User: The target is a SpoVT-AbrB domain-containing protein from Bacillaceae: MSSMVCETRTFNKSGTITLPYKWRQQFGLLPGRLAELIYRNNCLTIKQAVTESTHNKRYISEKGTVHIPKELRDEMGITHHSPYSIHINEKEKCFVIKTE
The starting antibody Fv, numbered sequentially along each chain, is: VH: QVQLVESGGGVVRPGRSLRLSCAASGFTFRKYEMNWVRQAPGKGLEWVAYIGISSSTGYYRDSVKGRFTISRDDSKNTLYLQMNSLRTEDTAVYYCARGLYGADPGEPDPGAMDVWGLGTTVTVSS VL: DIVMTQSPLSLSVTPGEPASISCRSSQSYDDEDADAFIDWYLQKPGHSPQLLIYLISRRASGVPDRFSGSGSGTEYTLKISRVEAEDVGVYYCMQFIEDQFTFGQGTKLEIK

Here is the predicted structure of the unmutated complex.
């Protein structure tokens, strides 16, 4: 079960998302660590990376920003200005990015 | 020991093709995005292409789009660069490099391009 | 096109003295988040490049703490607090933005 924590935003040219501070702290998504990104069922999940995973991974910047790999953005069908919203799943300790 | 070894360089005339290979060992190859970076004689570094972990799509600098194809074979731990319609400005040492911001979380020092090969030389001349 | 402009292109430094290399990204992107993905590399004479700094300021494993990185916006700096003979080589900044890597021109560091 997920709840929205940010109203609709639009993707930027860099293909990055800044994660809300409160929740990224609670989920262990800290600067310099790896997030893993999973696109499934029209939802992009962003969570703390695990050793055995073969999913796409990205470093988390000092500002809590995560780049979305181009291959995932292509699969998602998003471009600069595409709308999205940020949701959380507290049980799974992850962000869920929904594009509509 | 983590290692990348390039091969397939040579001397060719403009308009011809070459295929470069990069053999990887000492790490779980399929978990890493992979890059080709080149360096023309006496010049700086220039990124050429990268390939994600899905193995389906490569991403390229504009000057090589449509001519170069990056690919990988995870069963052989090998990265490839197919270079078609070669031009004199493609003359360079070509490096294979591991790790586009997606390094495996268990690595003691994950970095963007943290492991580089020794390079293979491509010379395109008439 | 994305361009990274390094300054200076050449440095001659007495051992033990500090050195500073700057890198400026082009202004064509109005992207407030993308500058967070800045690396620094050293290529020693006759060798392949090696990673020094990633994510603006994080040192790669084995890199001495005399190396530091900083910056924001379009301006980034690599500093060496006390240059040693083993630091000789060409230093490159690199930006990852819009799914492309862009290297600066390089800065050659030599010992006086």
């Amino acid at each position: 079960m997920s709840s929205m924590v940010c109203e609709t935003r639009t993707f930027n040219k860099s293909g990055t998302i800044t994660l809300p501070y409160k929740w990224r702290q609670q989920f262990g998504l800290l600067p310099g660590r790896l997030a893993e990104l999973i696109y499934r069922n029209n939802c992009l999940t962003i969570k703390q990376a695990v050793t055995e995973s073969t999913h796409n991974k990205r470093y988390i910047s000092e500002k809590g920003t995560v780049h979305i790999p181009k291959e995932l953005r292509d699969e998602m069908g998003i471009t600069h200005h595409s709308p999205y919203s940020i949701h959380i799943n507290e049980k799974e300790k992850c962000f869920v990015i929904k594009t509509e | 020991q983590v290692q990348l070894v390039e091969s397939g360089g040579g001397v060719v005339r403009p308009g011809r093709s070459l295929r470069l290979s990069c053999a990887a060992s000492g790490f779980t190859f399929r978990k890493y995005e992979m890059n080709w970076v080149r360096q023309a004689p006496g010049k700086g570094l220039e990124w050429v292409a990268y390939i994600g972990i899905s193995s389906s799509t490569g991403y390229y600098r504009d000057s090589v789009k449509g001519r170069f194809t990056i690919s990988r074979d995870d069963s052989k731990n090998t990265l490839y660069l197919q270079m078609n319609s070669l031009r004199t400005e493609d003359t360079a040492v070509y490096y294979c490099a591991r790790g586009l911001y997606g390094a495996d979380p268990g690595e003691p020092d994950p970095g963007a391009m943290d492991v580089w090969g020794l390079g293979t030389t491509v010379t395109v001349s008439s | 096109d994305i361009v990274m402009t390094q300054s200076p292109l050449s440095l001659s430094v007495t051992p033990g003295e500090p050195a500073s290399i700057s890198c400026r990204s082009s202004q064509s992107y109005d992207d407030e988040d993308a500058d967070a993905f800045i690396d620094w590399y050293l290529q020693k004479p006759g060798h392949s490049p090696q990673l020094l700094i990633y994510l603006i300021s994080r040192r790669a494993s084995g890199v001495p703490d005399r190396f530091s990185g900083s910056g924001s916006g379009t301006e980034y700096t690599l500093k060496i607090s006390r240059v040693e003979a083993e630091d000789v080589g060409v230093y490159y900044c690199m930006q990852f933005i819009e799914d492309q890597f862009t290297f600066g021109q390089g800065t050659k560091l030599e010992i006086k």

Reply: All structures and binding effects here, however plausible, are computed rather than measured.

User: With H: and L: marking antibody chains and target residues unprefixed, the first candidate is H:Y59L + H:P110D. H:Y59 rests against K70 and hydrogen-bonds to D74 and the E71 backbone. H:P110 lies against target Y59, with a backbone hydrogen bond to it. What happens?

Reply: Predicted binding is much weaker, so the start remains the working design. No reliable pose emerges. Losing either ring could cost packing, but the effects cannot be separated.

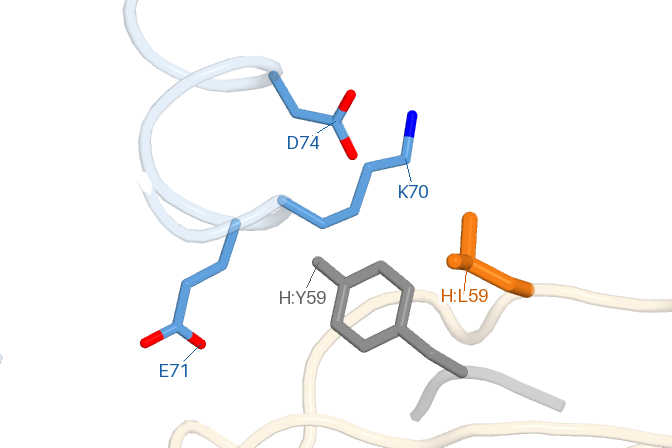
H:Y59L near K70, E71 and D74, with the old side chain gray, the new one orange and target residues blue. These views use one predicted model apiece and draw its polar contacts as dashes; the text counts only contacts that most of the models share.

User: What about L:D99N? The aspartate hydrogen-bonds to H67, leans on K70 and forms a salt bridge with R73.

Reply: It is predicted to weaken binding greatly, and the antibody's placement becomes uncertain. Asparagine is similar in size but neutral, which suggests that the charge facing R73 matters.

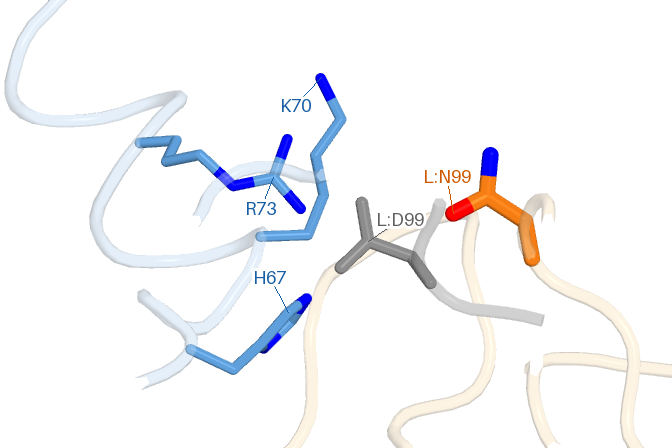
L:D99N beside H67, K70 and R73.

User: H:S54 hydrogen-bonds to E71. How does H:S54G fare?

Reply: It comes out far behind in the prediction, without a dependable pose. Glycine has no hydroxyl to offer E71 and may also loosen CDR-H2.

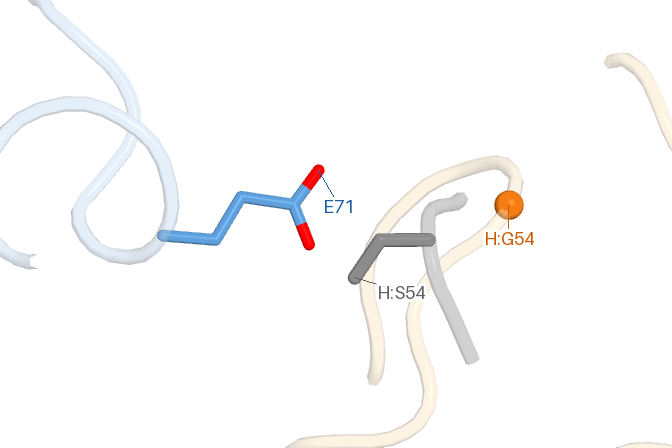
H:S54G near E71, with the variant laid onto the earlier pose.

User: And H:Y101G? This CDR-H3 tyrosine sits against target R58 and Y59, and its backbone hydrogen-bonds to R58.

Reply: Predicted binding is improved, and this becomes the working design. The glycine backbone bonds to K57, H:L100 settles against R58, and L:D35 reaches S61 and the K63 backbone. H:Y59 loses D74, while H:P105 leaves L34 and A49. Removing the ring probably lets the loops seat differently.

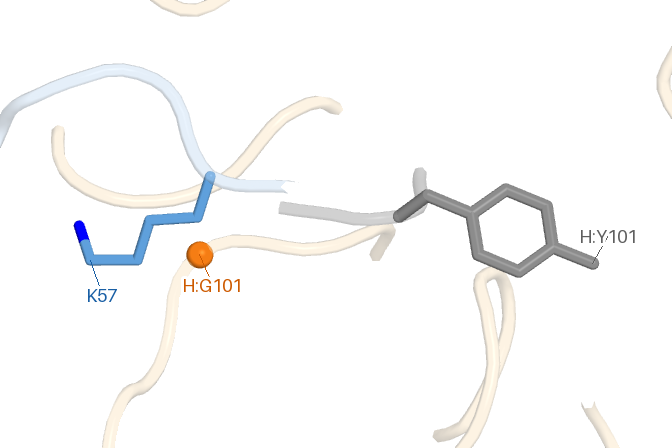
H:Y101G near K57, with the old binder laid onto the new pose.

User: Next is H:L100D + H:A103I. The leucine contacts target R58 and Y59, and the alanine backbone hydrogen-bonds to T51.

Reply: The pair is predicted to be strongly deleterious. H:D100 forms a salt bridge with R58, and H:I103 meets L34. These gains may not repay the lost leucine packing and T51 bond.

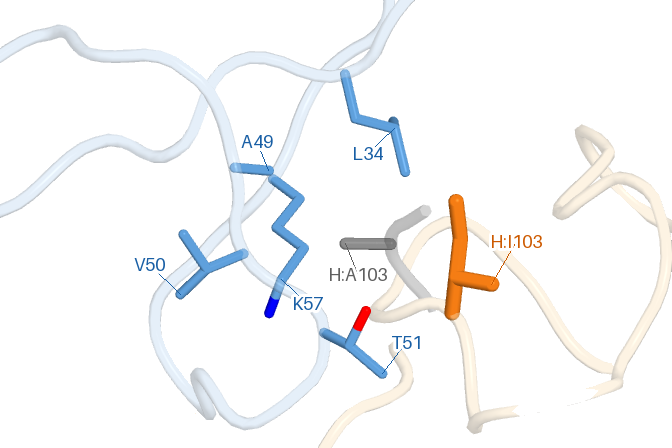
H:A103I among L34, A49, V50, T51 and K57.

User: What does H:G111W + L:D99Q do? The glycine backbone bonds to target Y59, and the aspartate holds H67, K70 and R73.

Reply: Predicted binding is sharply reduced, with no trustworthy pose to inspect. Tryptophan may crowd CDR-H3, and glutamine removes the charge facing R73. Either could be responsible.

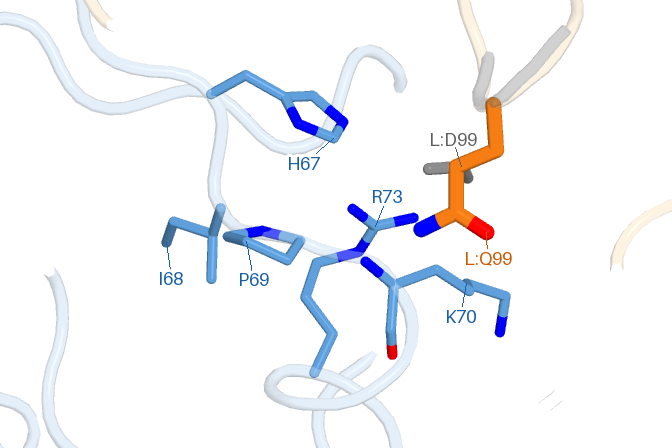
L:D99Q near H67, K70 and R73, with the variant placed on the earlier pose.

User: Consider H:M113R + L:I97L. The CDR-H3 methionine has no lasting target contact, and the CDR-L3 isoleucine only grazes S14.

Reply: This candidate comes out ahead in the prediction, so both edits join the working design. The arginine also lacks a stable target contact, and the leucine still just brushes S14. The contacts do not explain the gain.

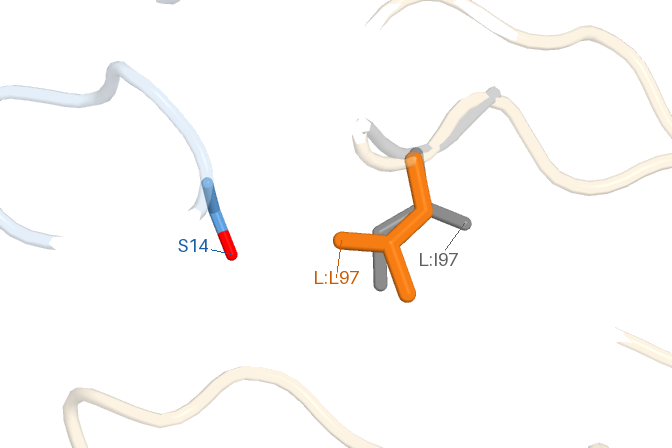
L:I97L beside S14.

User: How about H:G111S + L:L55F? The glycine now only skims target Y59, while the CDR-L2 leucine rests on it.

Reply: Together they are predicted to weaken binding greatly. The serine backbone bonds to target Y59, and phenylalanine covers that residue and S61. However, L:R58 loses its hold on P31 and G32, so the larger ring may displace its neighbor, though neither edit is isolated.

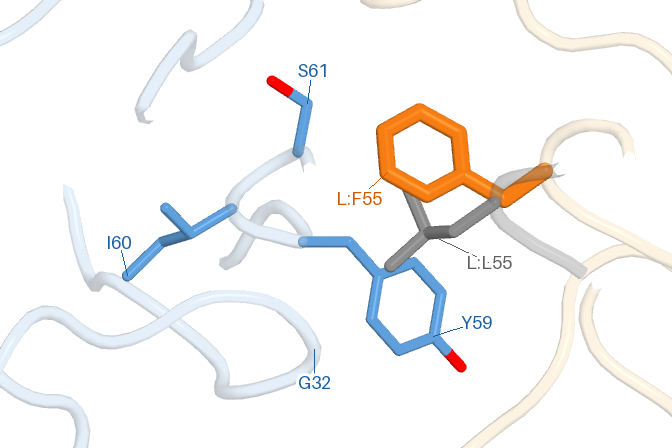
L:L55F with target G32, Y59, I60 and S61.

User: Take H:S54G + L:L55E. The serine now bonds to E71 through both backbone and side chain, and the leucine lies against target Y59.

Reply: Predicted binding is far weaker, and the pose is unresolved. H:S54G was already deleterious alone in the prediction, so any added cost of a charge beside the target's aromatic ring is unclear.

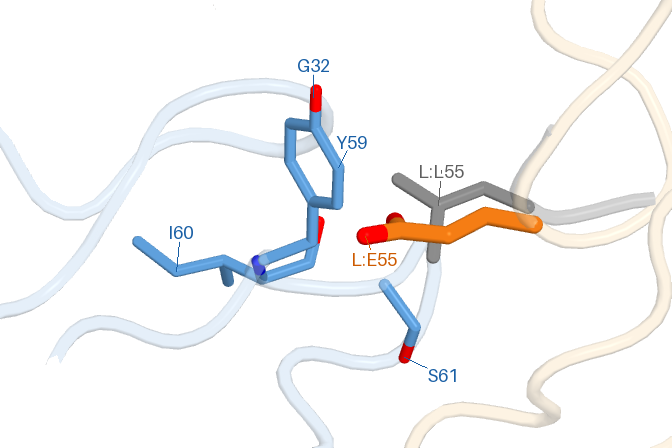
L:L55E near target G32, Y59 and S61, with the variant overlaid on the earlier pose.

User: In CDR-H1, H:E33 forms a salt bridge with R58 but sits near the like-charged E71. What follows from H:E33M?

Reply: It falls far behind in the prediction. Methionine scarcely reaches R58, and the backbones of H:I53 and H:S54 lose their bonds to E71. The salt bridge apparently outweighs any repulsion and may help position CDR-H2.

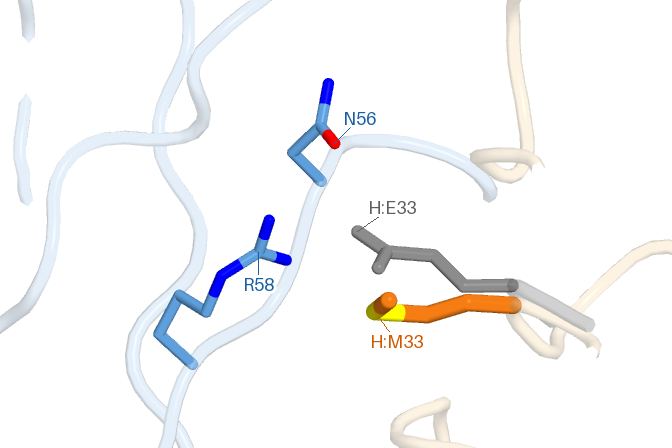
H:E33M near N56 and R58.

User: What of H:Y50V + L:D31S + L:Y54W? H:Y50 brushes K70, L:D31 has no steady partner, and framework residue L:Y54 lies against target Y59.

Reply: The combination is predicted to be highly deleterious. Tryptophan spans target G32 and Y59, while valine and serine make no lasting contact. Some contacts form elsewhere, but H:K31 loses T54 and H:I53 loses E71. The interface may shift unfavorably, with no single edit clearly to blame.

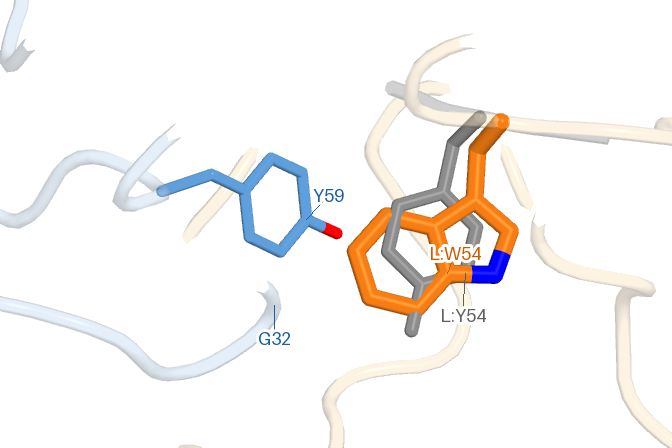
L:Y54W beside target G32 and Y59.

User: And H:G52Q + H:G106D + L:D30I? H:G52 lightly touches E71, and the others have no persistent target contact.

Reply: Predicted binding is stronger, and all three enter the working design. Glutamine grazes N56, P69 and E71, isoleucine brushes S14, and H:D106 has no stable partner. Nearby, H:I53 trades N56 for T54, H:S54 meets H55 and H:T57 hydrogen-bonds to E71, which is no longer close to H:E33. A better-seated CDR-H2 could explain the gain, but the credit cannot be divided.

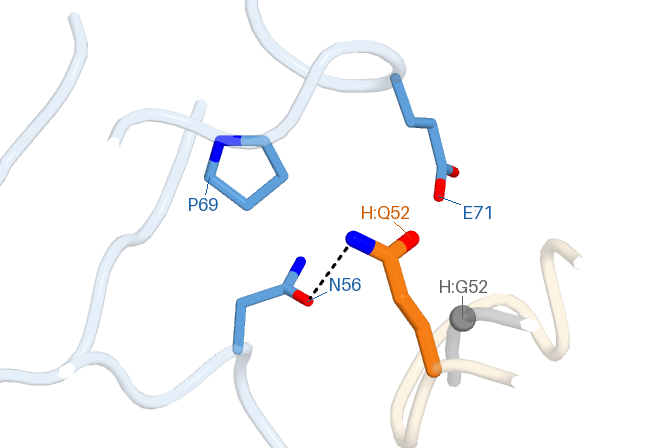
H:G52Q among N56, P69 and E71.

User: L:D99 now also bonds to the K70 backbone, alongside its contacts with H67, K70 and R73. How does L:D99L do?

Reply: Predicted binding is greatly reduced. Leucine keeps the packing against K70 but loses the hydrogen bonds and salt bridge, and new contacts elsewhere do not compensate. As with asparagine, the missing carboxylate is the likely cause.

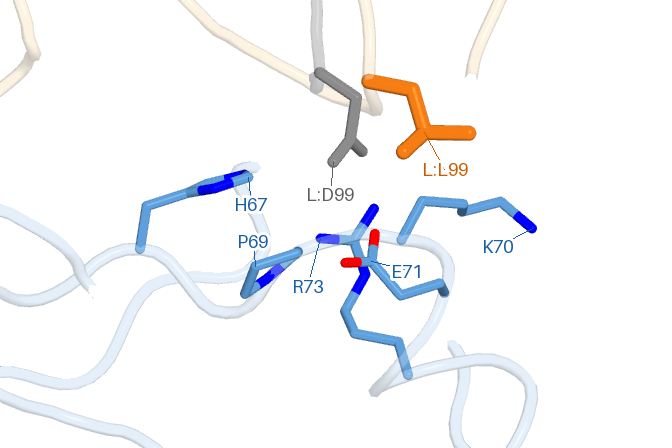
L:D99L near H67, K70 and R73.

User: What about L:A34D + L:L55M? The CDR-L1 alanine skims T16, T18, K63 and T65, and the leucine now contacts target Y59 and S61.

Reply: This pair comes out far behind in the prediction. Aspartate hydrogen-bonds to N12 and T16, methionine keeps the leucine's partners, and H:S54 loses H55. These contacts hardly explain so large a drop, although partly burying a charge might contribute.

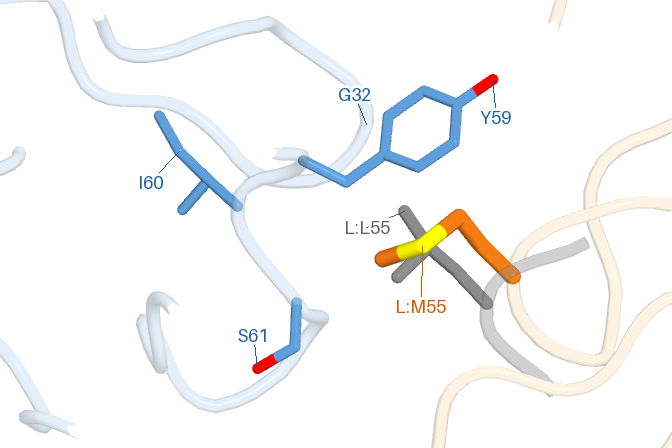
L:L55M with target G32, Y59, I60 and S61.

User: Next is H:S55G + L:L55M + L:D99M. The serine hydrogen-bonds to E71, the leucine touches target Y59 and S61, and the aspartate engages H67, K70 and R73.

Reply: These edits are predicted to weaken binding severely, and no convincing pose results. Losing the L:D99 carboxylate may be enough, though the other edits could add to the cost.

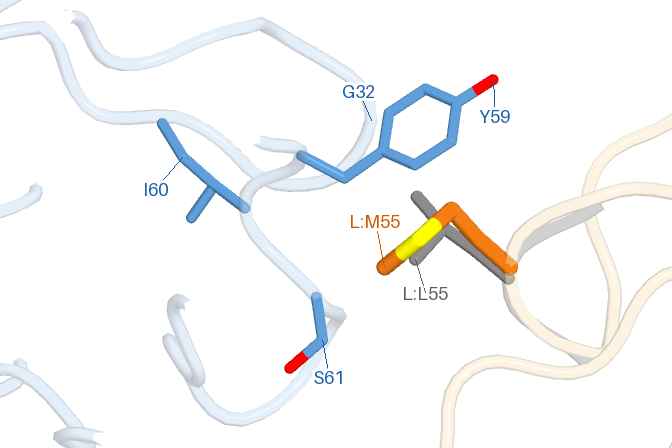
L:L55M near target G32, Y59 and S61, with the variant set onto the earlier pose.

User: Which design is best overall?

Reply: The working design carrying H:G52Q + H:Y101G + H:G106D + H:M113R + L:D30I + L:I97L. Its predicted binding is much stronger than the start's, and its interface is confidently modelled.

Its sequence is: VH: QVQLVESGGGVVRPGRSLRLSCAASGFTFRKYEMNWVRQAPGKGLEWVAYIQISSSTGYYRDSVKGRFTISRDDSKNTLYLQMNSLRTEDTAVYYCARGLGGADPDEPDPGARDVWGLGTTVTVSS VL: DIVMTQSPLSLSVTPGEPASISCRSSQSYIDEDADAFIDWYLQKPGHSPQLLIYLISRRASGVPDRFSGSGSGTEYTLKISRVEAEDVGVYYCMQFLEDQFTFGQGTKLEIK

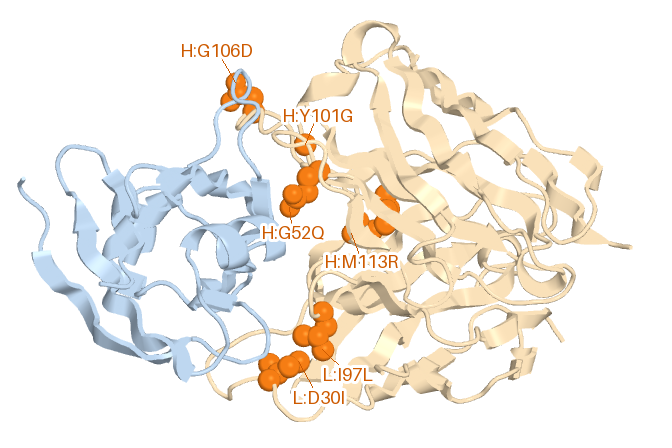
The whole final complex, with the target pale blue, the binder pale orange and side chains that differ from the start as orange spheres.

User: What does this target want from a binder?

Reply: The predictions favor acidic side chains facing its arginines: L:D99 at R73 and H:E33 at R58. They also favor hydroxyl groups in CDR-H2 around E71, supplied in the best design by H:S55 and H:T57. Target Y59 is packed by H:L100, H:A112, L:Y54 and L:L55, while the aromatic L:F37 and L:F96 meet H67. Glycine is preferred to tyrosine at H:101, probably helping L:D35 reach S61 and K63.

They argue against neutralizing H:E33 or L:D99, or reducing H:S54 to glycine. Leucine looks safest at H:100 and L:55, although replacements there always come with other edits. An added hydrogen bond or salt bridge does not guarantee better predicted binding, especially when existing packing is lost.